A nanobody against a Mesorhizobium DUF1579 domain-containing protein

This site on the Mesorhizobium DUF1579 domain-containing protein poses a mixed chemical problem. Its strands and loops present aromatic and aliphatic side chains alongside arginines and a lysine, so a binder has to cover greasy surface while accommodating positive charge and backbone polar groups. All structures and binding effects here come from computational prediction, not laboratory measurement.

Target sequence: MLVRLYLGAVLVALSLAQPAHAAEPRFFVSMAGKWSGKGSFRINTKASPVSVSCSFTAKSGDAFLTLDGNCRGLILISRSIGVRLKTDGQRYSGTYIGSRTGPAALSGRRKGQALNLAIRWAKLVNGDRDAEMRVEKIGTNAMRIVTIDKDLPSGKSVVTAQIDLKRN

Starting nanobody: QWQLVESGGGLVQAGGSLRLSCTASGFTVSPYINAWYRQTAGNEREWVAFIYPSGSTKYAKSVKGRFTISRDNAKNTVYLQMNSLKPEDTAVYYCATVDDSPPFGFGLHWGQGTPVTVSS

In silico complex, binder last:
């Protein structure tokens, strides 16, 4: 008698643990493929902008996204870039890996077609280690990645990078 | 804050030599990639040479074997020794430093330039 009740409760609990994840795998899955694009970078509004050209391969599953690629700037300088993201259905977390900048922690949430992530850089940038990343899907074959940092003296937000990507 | 000042440009006859200097202030050059670029009228800046923190160097094909980039850490100064100069080497020469600023490590700092004229 007691063994049947215990097994029934465990099975019901295991079934209830999984239904909340169905909607999130589609967000990552639609990002799979090859991406390329151009954009710009500047560390602050006083710096001259640098043209950036990037290509990425995205791999994804129900609860993960991996971006691996390369960005070129300053004529001949090339940097390897990696992103690793996971989700439990509500929260997104992971790591941004820049070959010269060190690893950065990512955490945040999805709103519609956009992923809003807090960044913690490995080193100080514009007076602190904190920034934001927004990854926005635009239609079926484009996306925009933006990094935003704060100028601590003024409190104003500064777009420090913007990359416009197209599939293929 | 971060400043780079070039000097040593001037007028020289073909086959001659010049040594350009780039002195940094507000930062130390040695942990970064340091570079020379050049620009002719109506064109974009052309890369000439890199020196890496390790001391390794890389050169544009058009100057390899004639130009040497070097660094004196005690003087916080980057040099470009230009030998066997040709009229096509006539340009404004710029030094640059590439920092490690996220997200890419492409934080770029330019000097103001020093003009070089090579006459035939």

Numbering is sequential along each chain, not by an antibody scheme. The binder's CDR3 supplies most of the starting interface: Pro103, Phe104 and Phe106 gather around target Phe41, and Asp100 pairs with target Arg100. Each round alters the working design, the best variant so far, and is judged against it.

Round 1 makes D100T, P103A and L108I in CDR3. Here is the call: predicted binding is down. Threonine cannot keep the salt bridge to target Arg100, alanine offers less surface than proline to target Phe41, Tyr96 and Trp121, and isoleucine reshapes the contact with target Val50 and Leu74. The variant cannot be placed reliably, so these are inferred costs.

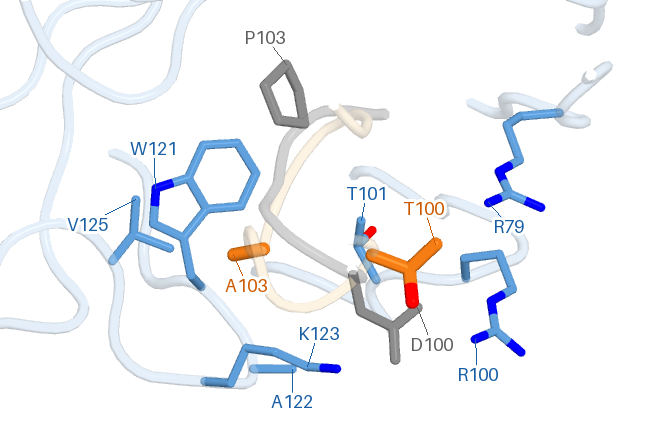
P103A and D100T, laid onto the earlier pose, with old side chains gray, new ones orange and target residues, including Arg100 and Trp121, blue. Only one of the repeated predictions is pictured each time, with dashes for its possible hydrogen bonds; some don't hold up in repeat predictions, and the text doesn't count them.

Round 2 makes G105L and F106P. Computed for this pair: much weaker binding. Binder Gly105 hydrogen-bonds through its backbone to target Arg79, while Phe106 lies along target Cys71 to Leu74. No dependable pose emerges. Leucine and proline both restrict the backbone, and proline also removes the aromatic ring, so either could disrupt CDR3.

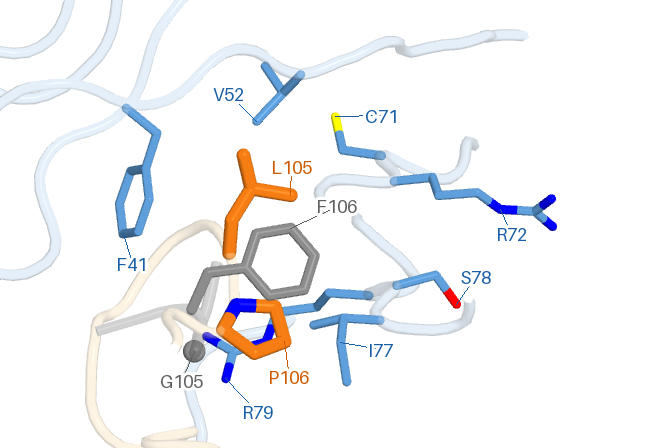
F106P and G105L with target Phe41, Ile77 and Arg79.

In round 3, the G105S and L108Y variant is predicted to bind far less tightly than the working design. Its placement is uncertain. Serine may disfavor the bend that brings Gly105 to target Arg79, and tyrosine may be too large for leucine's spot against target Val50 and Leu74.

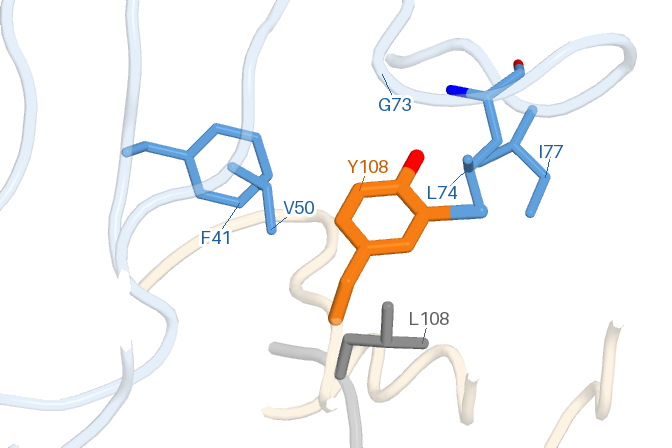
L108Y with target Phe41, Val50 and Leu74.

Introduced in round 4, S101V, P102M and G105S severely impair modelled binding. Binder Ser101 normally meets target Ile43, and Pro102 rests against target Thr101, Trp121 and Val125. The new contacts are unresolved, but losing a rigid proline and a flexible glycine together plausibly alters the loop's shape.

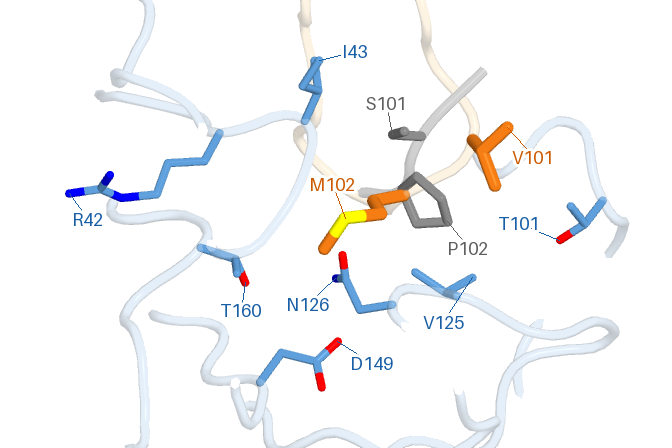
P102M and S101V with target Ile43, Thr101 and Val125.

Round 5 makes I33T, P103V and G107I. The call: predicted binding is sharply down. Binder Ile33, in CDR1, only grazes target Arg79, as Gly107 does target Phe41, whereas Pro103 sits among the target's aromatic rings. With no trustworthy pose, one possible reading is that CDR3 cannot accommodate these branched side chains.

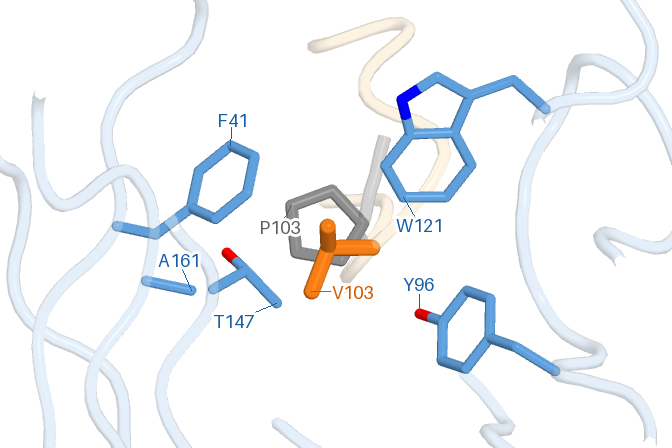
P103V with target Phe41, Tyr96 and Trp121.

Round 6 makes P31D, S101R, P102M and F106Y. Computed for the set: much weaker binding, with no settled arrangement. Binder Pro31 scarcely reaches target Arg100, so little contact is at stake there. Arginine brings positive charge toward a basic site, methionine replaces the proline against target Trp121, and tyrosine adds a hydroxyl in largely nonpolar surroundings. Any could contribute.

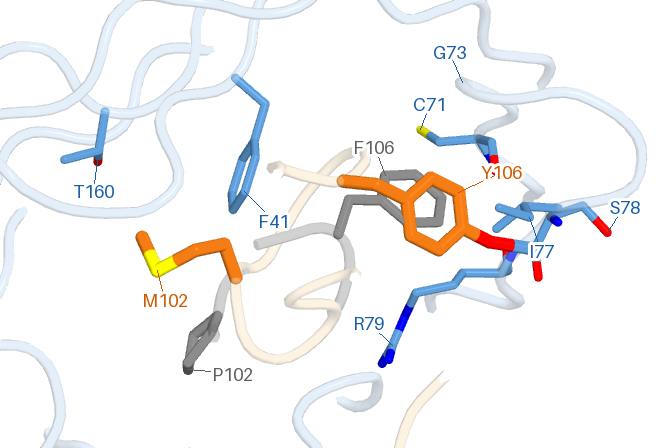
F106Y and P102M with target Phe41, Cys71 and Arg79.

In round 7, the D100Q, P102T, P103L and F106Q variant is expected to bind far less tightly than the working design. It gives up the charge facing target Arg100, both prolines beside target Trp121 and the ring against target Leu74 and Ile77. No credible complex is available to separate these losses.

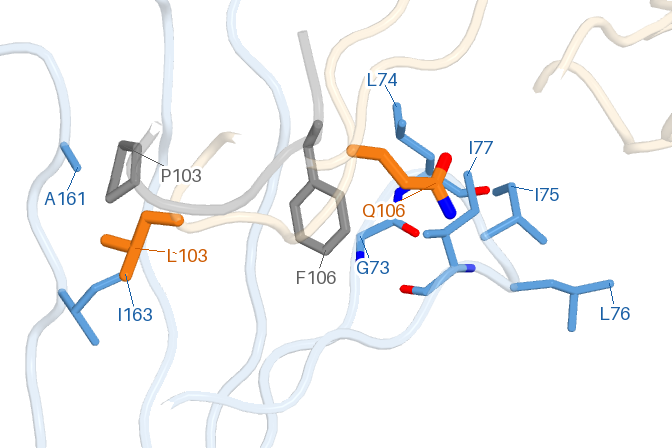
F106Q and P103L, laid onto the earlier pose, with target Leu74, Ile77 and Ile163.

Introduced in round 8, D100Q, S101L and F106W greatly impair predicted binding. The salt bridge to target Arg100 is again forfeited, and larger side chains replace those meeting target Ile43 and the stretch around Gly73. Crowding is plausible, although the variant's position is too uncertain to show it.

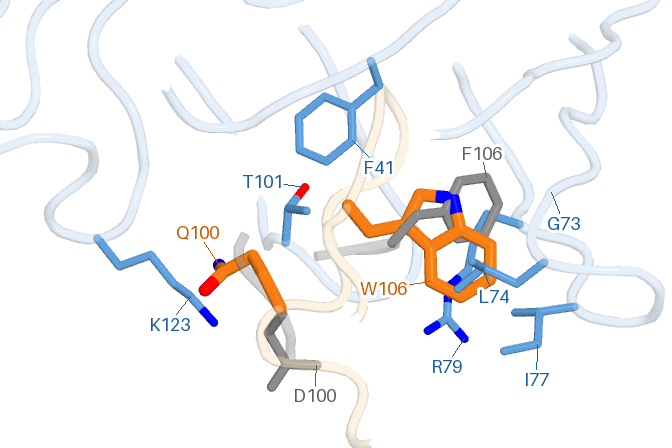
F106W and D100Q, laid onto the earlier pose, with target Phe41, Arg79 and Lys123.

Round 9 makes F104L and L108V. The call: predicted binding is flat. Binder Leu104 keeps target Phe41, Ala161 and Ile163 but loses Val52 and Cys71, and binder Val108 keeps target Leu74 but loses Val50. Meanwhile binder Pro103 gains target Thr147 and Ala161, and Phe106 gains target Val50. Neighbors seem to compensate for the smaller hydrophobic residues. The starting sequence remains the working design.

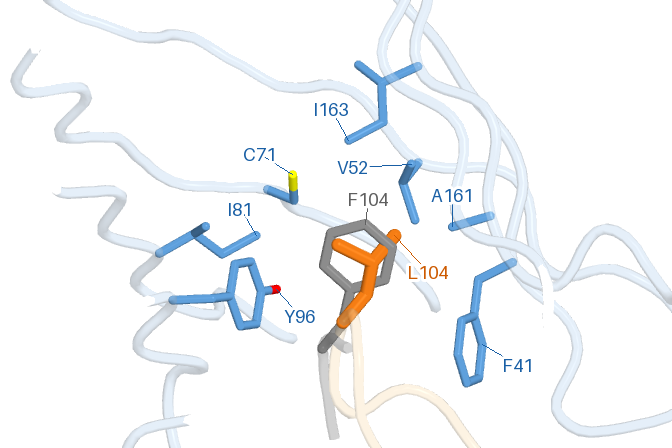
F104L with target Phe41, Ala161 and Ile163.

Round 10 makes P31S and S101T. Computed for this pair: tighter binding. In CDR1, Ser31 forms a backbone hydrogen bond to target Arg100, which proline only brushed. Binder Thr101 touches target Ile43 more lightly than serine did and just reaches target Thr101. A freer backbone making the new bond is an appealing explanation, but neither change is tested alone. Both carry forward.

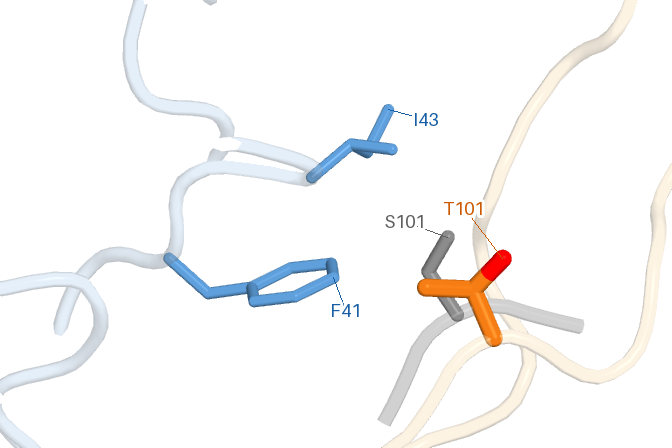
S101T with target Phe41 and Ile43.

In round 11, the T101I and L108W variant is predicted to bind far less tightly than the working design. Isoleucine removes a small hydroxyl-bearing residue near target Ile43, and tryptophan puts a large ring where leucine met target Leu74. Excess bulk may be responsible, though no reliable pose confirms it.

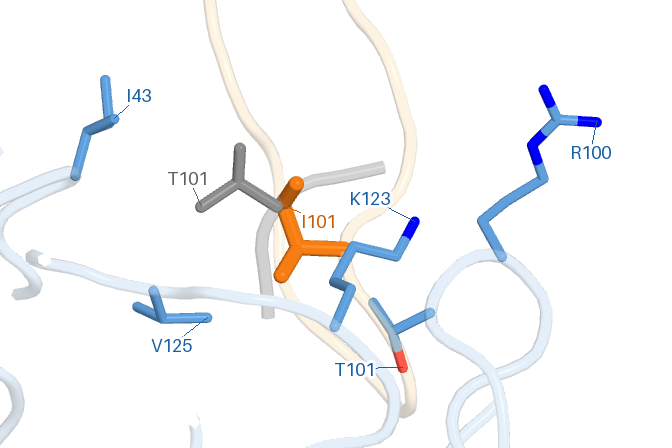
T101I, laid onto the earlier pose, with target Ile43, Arg100 and Thr101.

Introduced in round 12, T28D, Y52F, T101S and F106L improve modelled binding. In CDR2, Phe52 settles against target Leu76, which tyrosine only skimmed, and a less polar ring may suit that leucine. Binder Ser101 regains firm contact with target Ile43. Leu106 retains target Phe41, Leu74, Ile77 and Arg79 but drops Arg72 and Gly73, while binder Val98 loses target Ile77. Binder position 28 has no steady contact before or after. These mixed shifts single out no cause, and all four changes enter the working design.

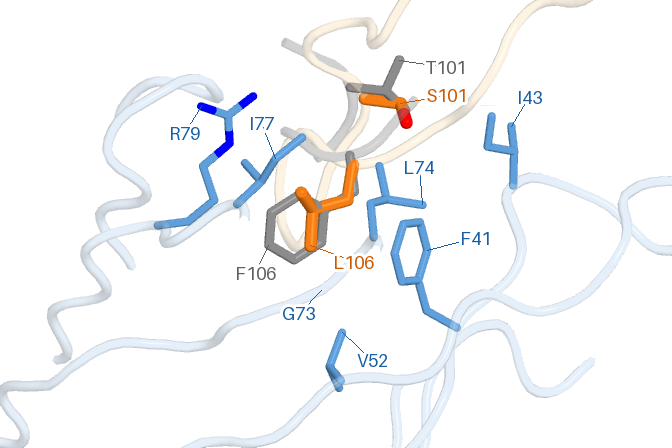
F106L and T101S with target Phe41, Ile43, Leu74 and Ile77.

Round 13 makes S31Q, F50I and F104S. The call: predicted binding is far down, and the pose is unresolved. Serine cannot supply the hydrophobic cover that Phe104 gave target Phe41, Val52, Cys71 and Ile163, which leucine partly preserved. Losing the CDR2 ring against target Leu74, Leu76 and Ile77, or disturbing Ser31's bond to target Arg100, may also matter.

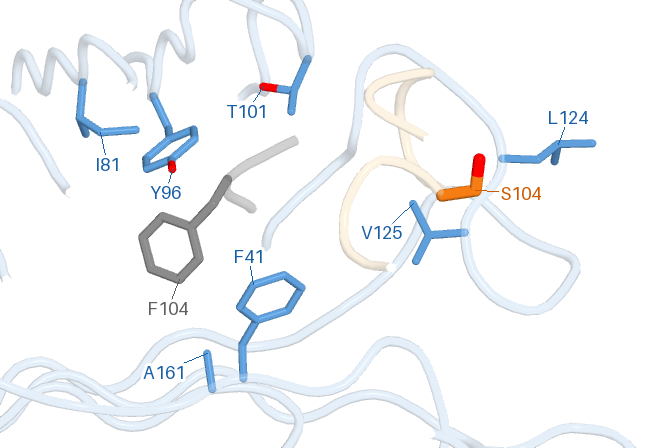
F104S, laid onto the earlier pose, with target Phe41, Ile81 and Ala161.

Round 14 makes D100T, S101V and G107F. Computed for the set: much weaker binding. The charge paired with target Arg100 goes, as does the hydroxyl near target Ile43, and a ring appears where glycine lay close to target Phe41 and Ile43. Lost attraction and crowding are both possible, since the new contacts cannot be assigned.

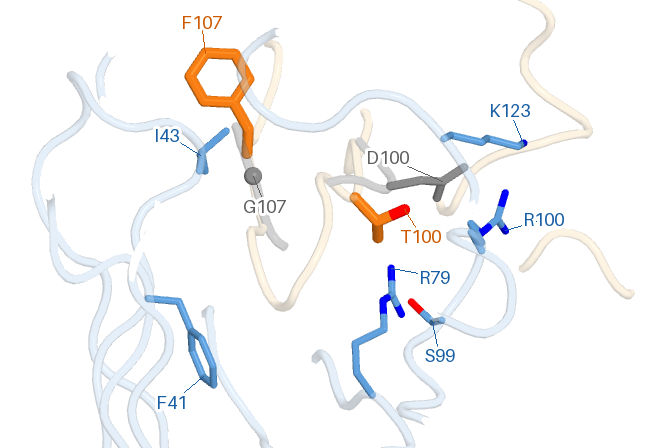
D100T and G107F with target Phe41, Ile43 and Arg100.

In round 15, the Y32N, F52V and L106I variant is expected to bind far less tightly than the working design. Binder Tyr32 has only a glancing contact with target Arg100. Valine may fall short of target Leu76, and isoleucine, branching nearer the backbone than leucine, may fit poorly among target Phe41, Leu74 and Ile77. The geometry is too uncertain to decide.

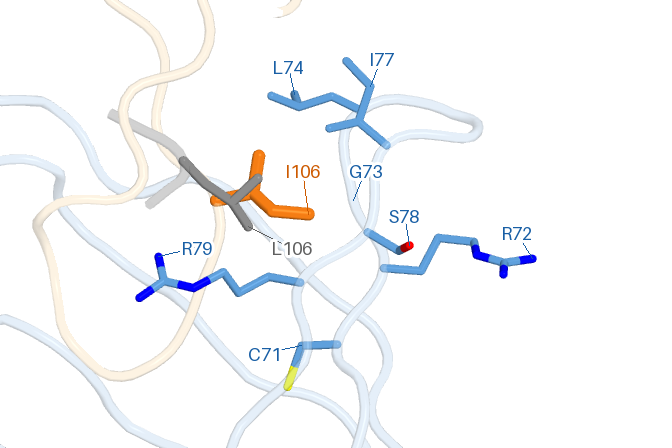
L106I with target Leu74, Ile77 and Arg79.

Introduced in round 16, S31D, F52Y, V98I and L106I strongly impair predicted binding, leaving no convincing pose. The changes replace the serine bonded to target Arg100, return a hydroxyl beside target Leu76 and alter side chains that share target Leu74. L106I recurs from the previous round, which makes it a suspect without isolating it.

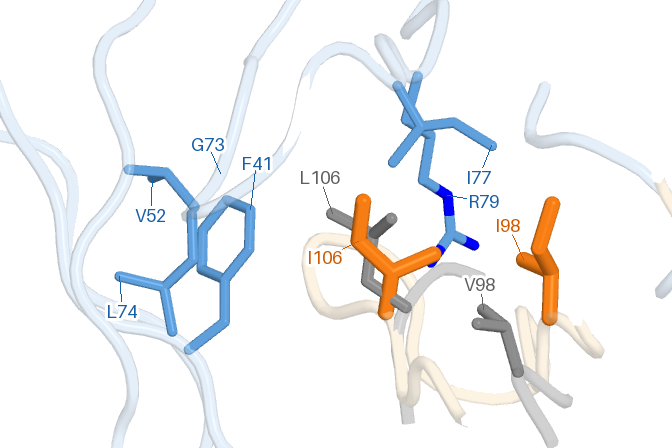
L106I and V98I with target Phe41, Leu74 and Ile77.

Round 17 makes S101T and L106F. The call: predicted binding is flat. Binder Thr101 keeps target Ile43. Phe106 adds target Val52, Cys71, Arg72 and Gly73 while losing Phe41, and binder Val98 recovers target Ile77. The broader contact brings no evident benefit, so the working design stands. Because this reverses half of round 12, that earlier gain probably owes more to T28D, Y52F or both.

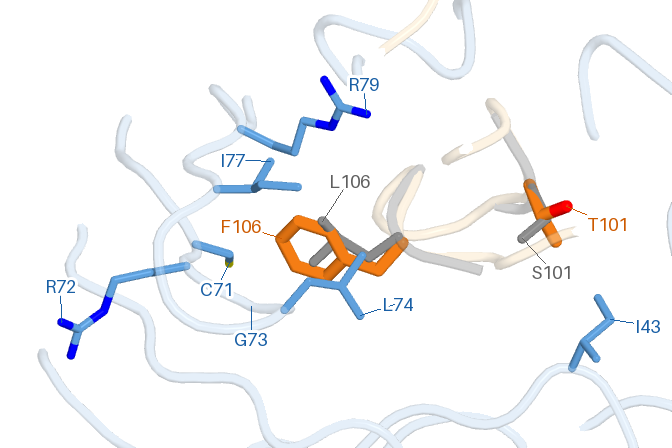
L106F and S101T with target Ile43, Cys71, Arg72 and Gly73.

Round 18 makes F50Y, S101T and L106F. Computed for the set: tighter binding. Binder Tyr50 stays against target Leu76 and Ile77 and adds a hydrogen bond to the backbone of target Leu74. Binder Thr101, Phe106 and Val98 behave much as in round 17. That variant differs only by F50Y, so the gain in this background belongs to tyrosine, probably because its hydroxyl finds a partner while its ring still covers nonpolar surface. All three changes carry forward.

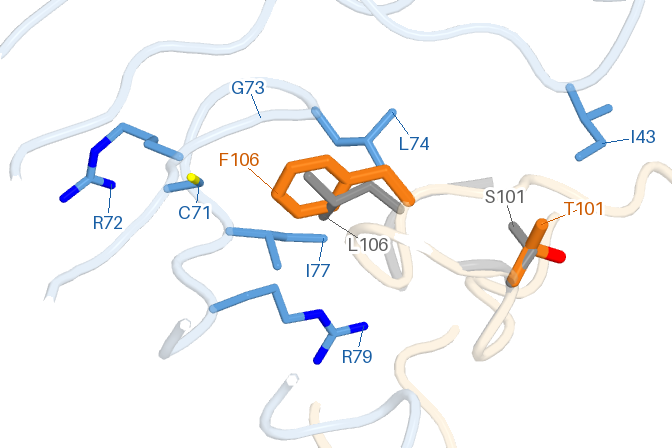
L106F and S101T with target Ile43, Leu74, Ile77 and Arg79.

The round 18 variant is the best overall and is predicted to bind far better than the start, from which it differs by T28D, P31S, F50Y, Y52F and S101T.

Final sequence: QWQLVESGGGLVQAGGSLRLSCTASGFDVSSYINAWYRQTAGNEREWVAYIFPSGSTKYAKSVKGRFTISRDNAKNTVYLQMNSLKPEDTAVYYCATVDDTPPFGFGLHWGQGTPVTVSS

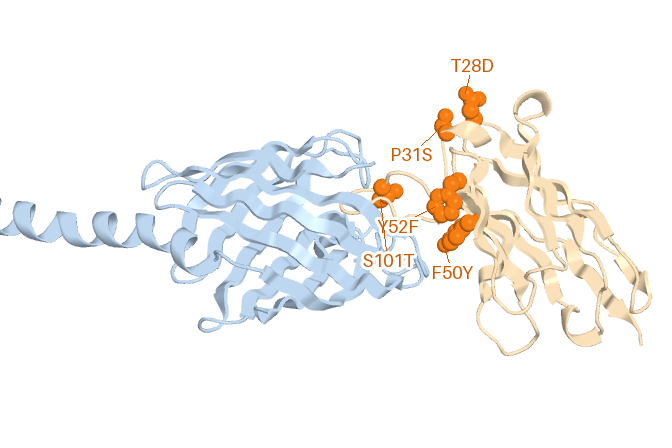
The whole final complex, with the target pale blue, the binder pale orange and side chains that differ from the start as orange spheres.

The predictions favor a hydrophobic CDR3 that keeps its shape. Binder Pro102 and Pro103 sit against target Trp121, and the backbones of Pro103 and Gly105 bond to target Tyr96 and Arg79, respectively. Binder positions 104 and 106 accept phenylalanine or leucine, 108 leucine or valine, and 101 serine or threonine, at least in the combinations tried. Binder Asp100 supplies negative charge for target Arg100 and Lys123, and Ser31 adds a backbone bond to the same arginine.

Against the target loop from Leu74 to Ile77, the predictions favor aromatic binder residues: framework Trp47, Phe52 and, with the clearest evidence, Tyr50 with its bond to the target backbone. They disfavor variants that neutralize Asp100, replace the CDR3 prolines or glycines, make 104 or 106 polar, put isoleucine or tryptophan at 106, or add much bulk at 101 or 108. Those cautions all come from combined changes, so each is a risk to avoid whose individual cost remains unknown.